How does a small helical protein hold on to a surface made largely of strands and loops? Such a site mixes hydrophobic side chains, which favor burial, with hydroxyls and exposed backbone, which need hydrogen-bond partners once water is displaced. Our target is a chitin-binding type-2 domain-containing protein from Pancrustacea.

Here is the target: MDNIDSNAVFTCPKKDGQYEDPVQCDKYYDCEDGIATEKLCPDGLVFDPLNRKINKCDQPFNVECGDRTELQPPQPNKKCPRKNGFFPHPDNSICDVFYNCIDGESVEITCTTGLHFDEYSGICVWPDNANRQVVINSNIFYIP

And here is our 74-residue starting minibinder: NRKKYEKELRKIAKATKKFLKEGFKDKEEIREFRDYMRQFFIDVNKYKIADDDPIVVEVNGLLLQAYELMKKQQ

A model of the two together, with the target as the first chain:
């Protein structure tokens, strides 16, 4: 046995279902009758093994990747760092503008007056809540 | 145009008022609420609705109230 393909490496926990890759957050295995097929979420989305929907690929701010720290190589274009997602304005002095990218097509969105985009929750909030780090006993935590 | 976006924003307001009254039941409702928040900002930009439009002021206020409730429950 000189060759091992990706299907031979992954063993389905049950005959049917979708199961996370142990290392890569946007990779999963689709098991049908005990046979695993390796799949990738669309670029910018990640696999949520706890999601009850048929399509378990979701926005990163909805998924706890945990130890699944790897992602596919990004497929960026001029306006979208990845094909899918909600991205802050590249000028960090502009806090109230973000981009909704869907399959590489970007839409620029401005928060309503007074709000800043929080990249960690994917919504517009008051500035005091946006991208805020909280220091507790020399540790830094992001507020959701 | 106005009739369409007012219907969409009033749907968001109604869902938000329900969350304010009943709280958030589970993680799926919190995700649903965040989706309503994003859809609100998308709709305001798509239809170029003025920030001082009474329906925008109303819905924006409801959403921020519900956001604070969501934070307290977590």

The binder meets the target with its second and third helices and a loop. Every structure and binding outcome here is a computational estimate, and none has been measured. Each mutant is made from the running best, which to begin with is the starting design.

We start with R31K/L64V, and scoring suggests much poorer binding. In the starting design, R31 on helix 2 forms a salt bridge with the target's D58, while L64 on helix 3 rests against its L115 and W126. The mutant has no reliable pose. Valine may be too short for that hydrophobic patch, but we cannot separate the two edits.

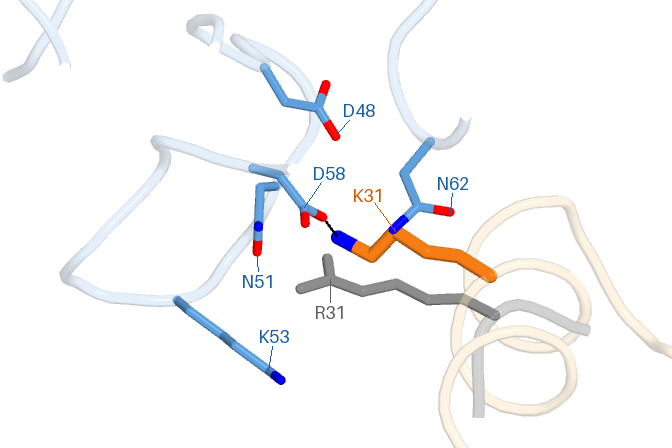
R31K near the target's K53, D58 and N62, with the old side chain gray, the new one orange and target residues blue. Each close-up shows one of several predicted models, with close polar atoms joined by dashes; the discussion ignores those that don't recur across predictions.

Relative to the running best, N45Q/Y67I seems to disfavor complex formation strongly. N45, on helix 2, hydrogen-bonds to the backbone of the target's T110, and Y67, on helix 3, lies across its I123, V125 and N129. Again the placement is uncertain; either the longer amide or the missing ring could be responsible.

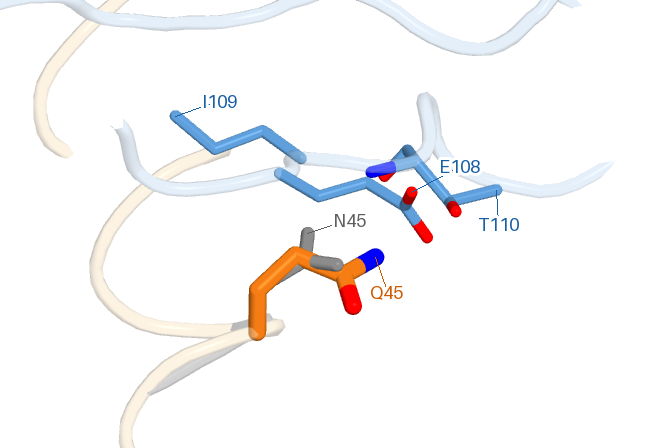
N45Q, laid onto the earlier design's pose, beside the target's E108, I109 and T110.

With F41L, predicted engagement of the target persists about unchanged. On helix 2, phenylalanine touches the target's T112, L115 and C124, whereas leucine touches F98 and C124. The binder's N45 also loses its backbone hydrogen bond. The ring appears dispensable, but without a gain we keep the starting design.

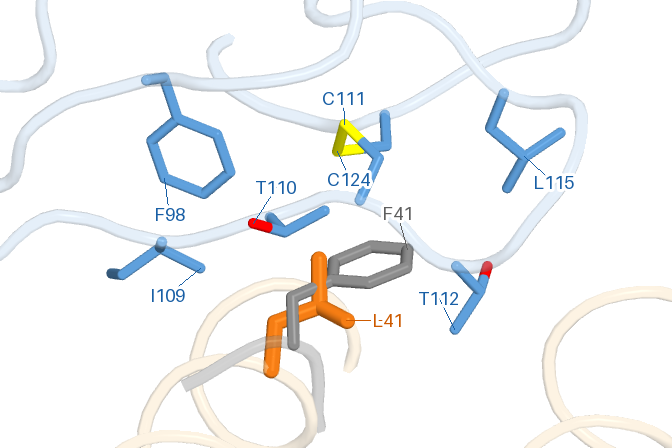
F41L among the target's F98, T112, L115 and C124.

The computed verdict on M37Q is much worse binding. Both side chains reach from helix 2 to the target's I123, while the binder's R34 trades its contact with I123 for a hydrogen bond to the target's S121 backbone. An amide is probably a poorer match for isoleucine than flexible, nonpolar methionine.

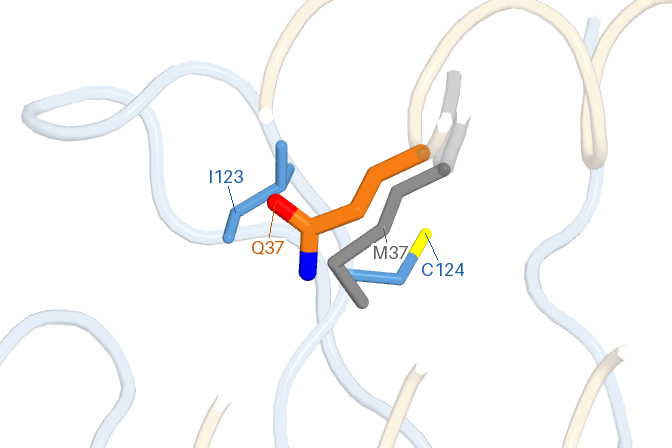
M37Q beside the target's I123 and C124.

For modelled binding, F41Y/D51Y is very harmful. Y41 gains a hydrogen bond to the backbone of the target's C124. In the binder's loop, however, D51 bonds to both the side chain and backbone of the target's T113, and Y51 merely leans on T112. That loss could outweigh the gain, though neither edit is tested alone.

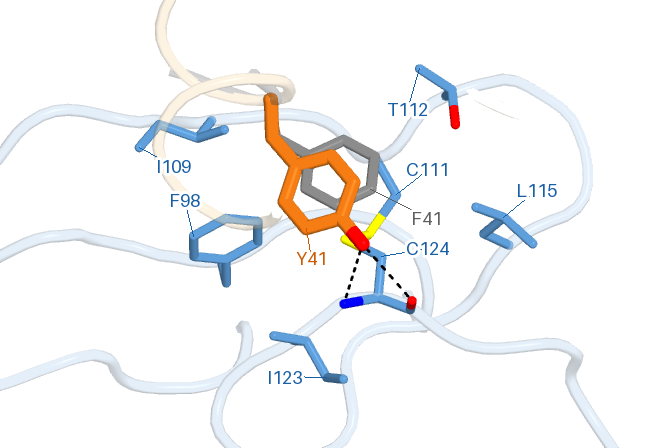
F41Y among the target's F98, T112, I123 and C124.

Scoring R38N suggests far weaker binding. From helix 2, arginine stretches along the target's F61, F86, G122 and I123 and hydrogen-bonds to the backbone at S121 and G122. Asparagine keeps only F86, so it seems too short to combine that packing with those bonds.

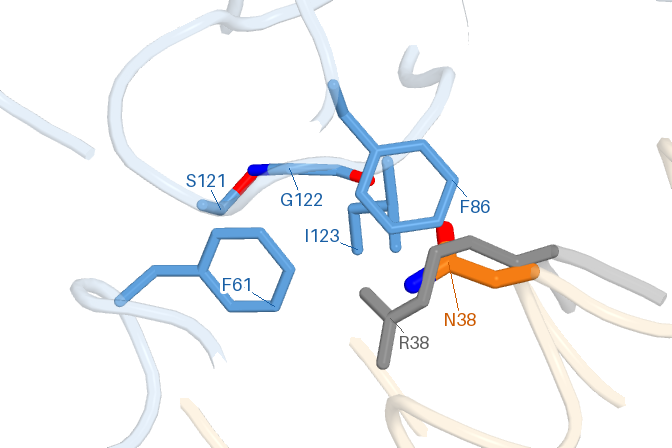
R38N with the target's F61, F86, S121, G122 and I123.

Against the running best, R31K/V44I is predicted to disfavor the complex heavily. Lysine preserves the salt bridge to the target's D58 but brings its positive charge close to the target's K53. Position 44, also on helix 2, only grazes the target's T112 with either side chain. Repulsion is plausible, although the isoleucine may contribute too.

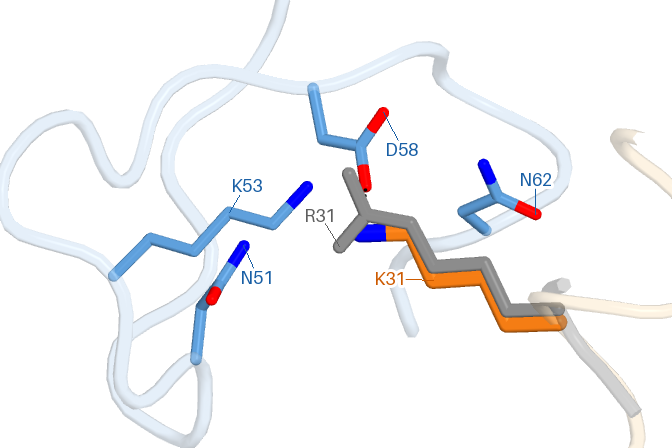
R31K with the target's N51, K53, D58 and N62.

Modelled engagement by the I42F mutant stays about level. Isoleucine, on helix 2, just brushes the target's F86, N100 and I109; phenylalanine settles against all three and F98 as well. The contacts don't explain why the extra packing brings nothing, and we retain isoleucine.

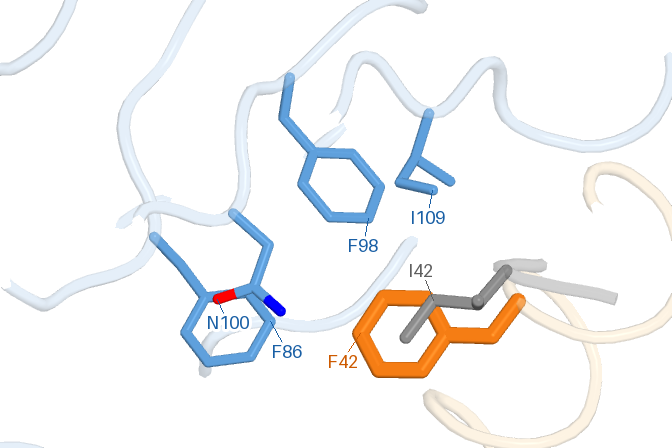
I42F facing the target's F86, F98, N100 and I109.

For N60A, the predicted verdict is sharply worsened binding. Asparagine on helix 3 hydrogen-bonds to the target's T112, which alanine's methyl group cannot do, and the mutant has no dependable pose. In this version of the interface, that polar contact may matter.

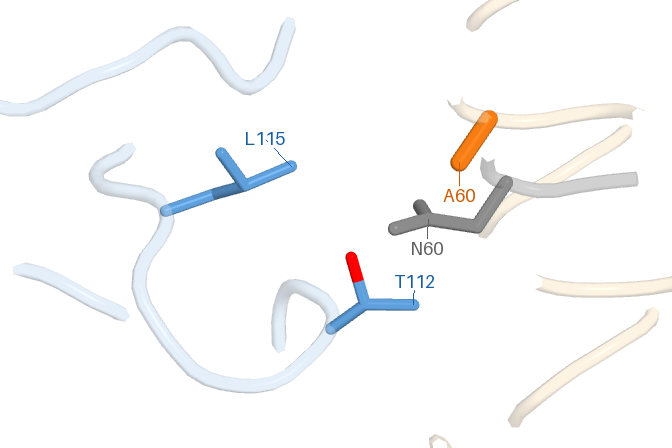
N60A near the target's T112 and L115.

R31Y is expected to benefit binding. Tyrosine gives up the salt bridge with the target's D58 but still lies against its N62. Elsewhere, the binder's D35 gains a hydrogen bond to N62, while its K27 and R34 pick up the target's E64 and S121, respectively. Perhaps a neutral ring lets this end of the helix settle more comfortably. R31Y becomes the running best.

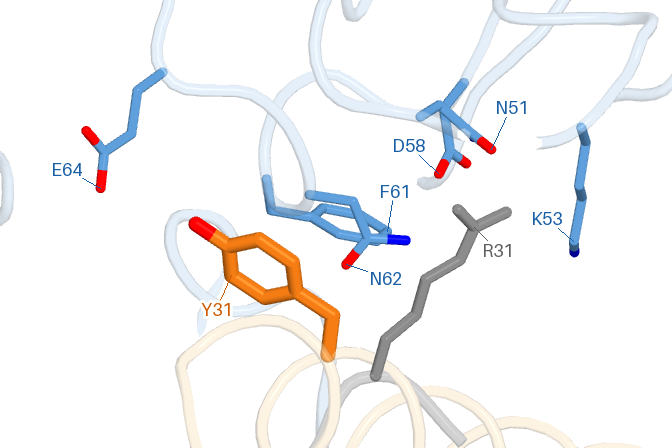
R31Y with the target's K53, D58, F61, N62 and E64.

Scoring D51F/E68D suggests much poorer binding. Phenylalanine covers the target's T110, C111 and T112 but forfeits the hydrogen bonds to T113. On helix 3, E68 hardly reaches the target's N129; D68 bonds to W126 instead, and the binder's K71 loses its bond to N129. Either loss could be costly.

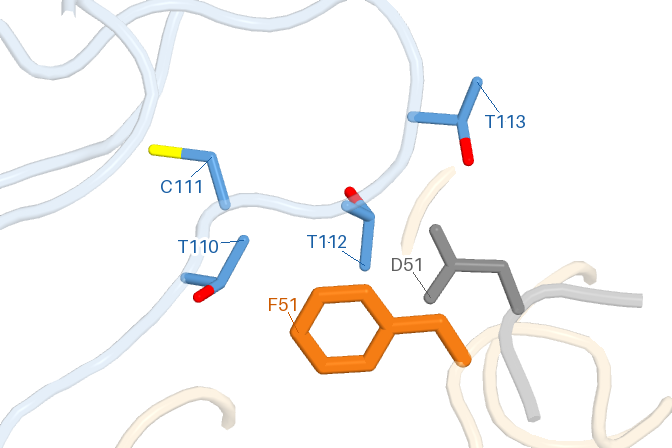
D51F beside the target's T110, C111, T112 and T113.

Relative to the running best, Y31W/Y67F seems to disfavor complex formation greatly. One edit enlarges the ring on the target's N62, and the other removes the hydroxyl from the ring over its I123, V125 and N129. With no trustworthy pose, we cannot say which matters.

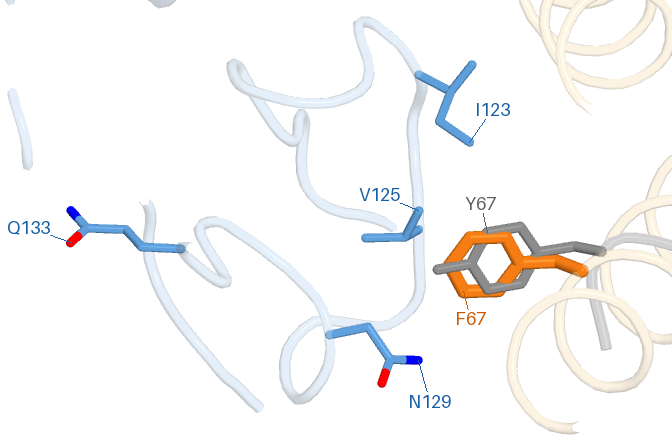
Y67F with the target's I123, V125, N129 and Q133.

With R34Q, predicted engagement wanes steeply. Arginine on helix 2 spans the target's S121 and I123, while glutamine keeps only I123, and the binder's D51 slips off the target's T112. Length or charge may matter, though these modest changes hardly explain so large a drop.

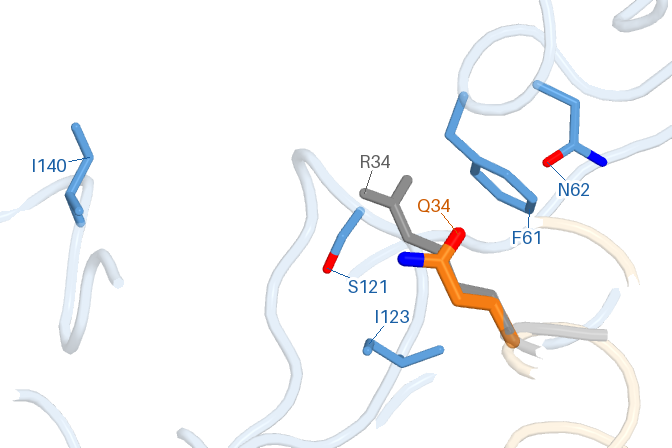
R34Q near the target's F61, S121 and I123.

The computed verdict on N60D is far worse binding, with no convincing placement. Aspartate resembles asparagine in shape, but it is charged and cannot donate a hydrogen bond. Next to the target's T112, with the binder's F41 also against that threonine, the charge may lack enough polar partners.

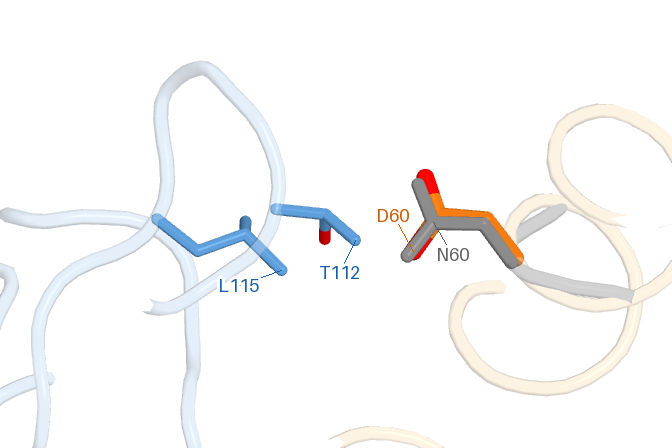
N60D, laid onto the earlier design's pose, near the target's T112 and L115.

For predicted binding, D51L is severely harmful. Leucine is about the size of aspartate but cannot hydrogen-bond to the target's T113, and no reliable pose emerges. This single edit supports what the aromatic replacements hint at: the loop probably needs a hydrogen-bond acceptor here.

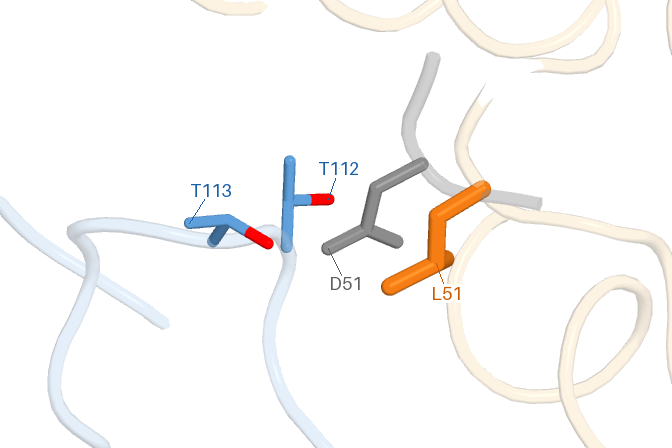
D51L beside the target's T112 and T113.

Scoring F41Q/N60D suggests better binding. Glutamine gives up the ring's contact with the target's L115, keeps C124, adds C111, and hydrogen-bonds to both the backbone and side chain of T112. D60 bonds to T112 as well, while the binder's K27 and D35 let go of the target's E64 and N62. Remember that N60D alone fares badly on this same background. Q41 may provide the polar surroundings that aspartate needs, although we never see F41Q alone. Both edits join R31Y in the running best.

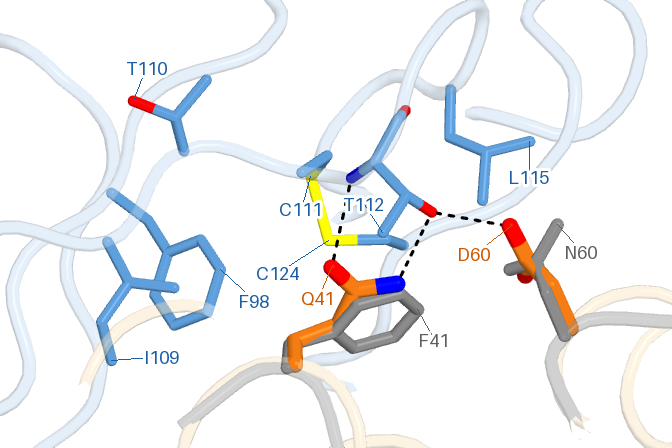
F41Q/N60D around the target's C111, T112, L115 and C124.

Compared with this running best, M37I is predicted to disfavor the complex strongly. Isoleucine still touches the target's I123, but the binder's L64 loses the target's L115. Since glutamine also does poorly, I infer that this position favors a side chain that is both nonpolar and unbranched.

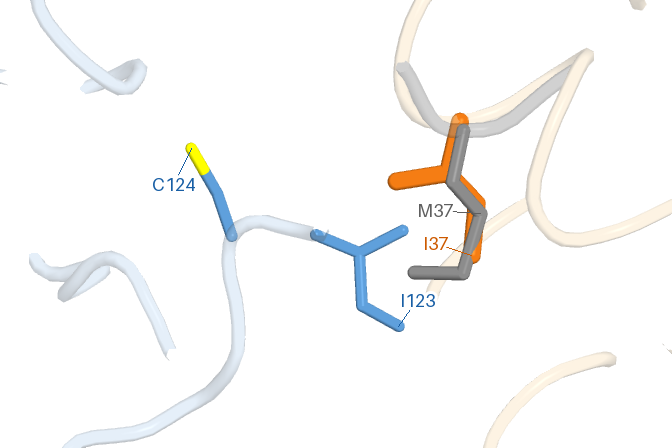
M37I beside the target's I123 and C124.

Modelled engagement by the D60L mutant holds roughly steady. Leucine exchanges the hydrogen bond to the target's T112 for contact with its L115, which the binder's L64 gives up. With Q41 bonding to T112, the bond from position 60 appears replaceable. The running best keeps D60.

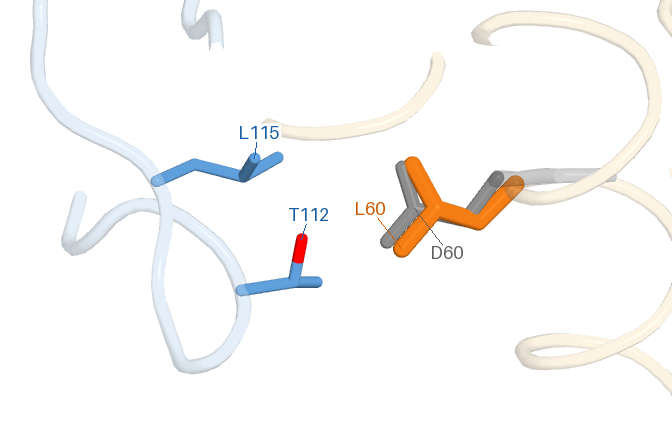
D60L near the target's T112 and L115.

For N45Y, the predicted verdict is worsened binding. Tyrosine keeps contact with the target's I109 and reaches V107, but loses the hydrogen bond to the T110 backbone. The binder's K27 and V44 also gain contacts, yet the added packing apparently does not make up for the small amide. We keep N45.

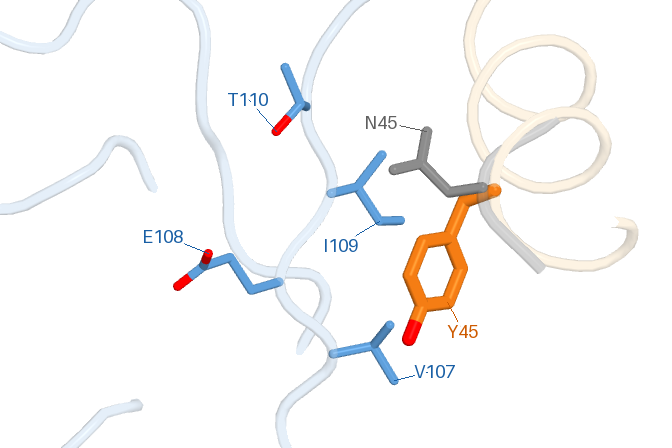
N45Y along the target's V107, E108, I109 and T110.

The best design overall is therefore R31Y/F41Q/N60D. It has a confidently modelled interface and is predicted to bind far better than the start.

Here is its sequence: NRKKYEKELRKIAKATKKFLKEGFKDKEEIYEFRDYMRQFQIDVNKYKIADDDPIVVEVDGLLLQAYELMKKQQ

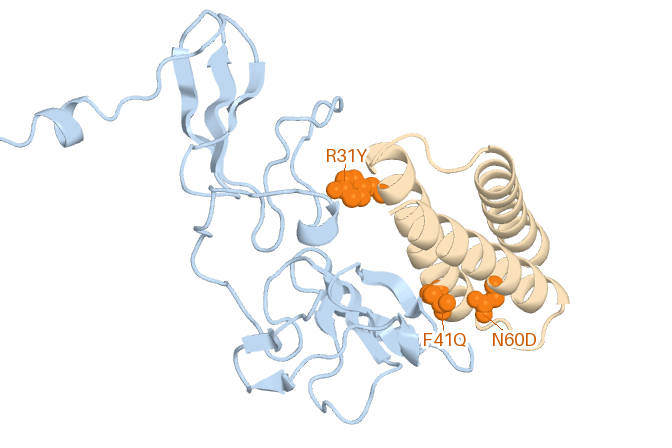
The final complex, with the target pale blue, the binder pale orange and the side chains that differ from the start as orange spheres.

So what does this target want? Around its T112 and T113, the predictions favor hydrogen-bonding partners: the binder's Q41, selected together with D60, and the short carboxylate of D51. Position 60 also tolerates leucine once Q41 is present. Nearby, the binder's N45 suits the exposed backbone of the target's T110.

Around the target's I123, the predictions favor long, flexible side chains: M37 for nonpolar contact, and R34 and R38 for packing combined with backbone hydrogen bonds. Against the target's N62, they prefer tyrosine to arginine at binder position 31. In the final model, the binder's L64 covers the target's L115 and W126, and its Y67 covers I123, V125 and N129, though both are only tested in paired edits.

The predictions argue against shortening the arginines at 34 and 38, putting glutamine or isoleucine at 37, replacing D51 or N45 with bulky side chains, and placing alanine or aspartate at 60 while F41 remains. Extra bulk at 42 brings no computed gain, and across this site added packing is generally less promising than well-placed hydrogen bonds.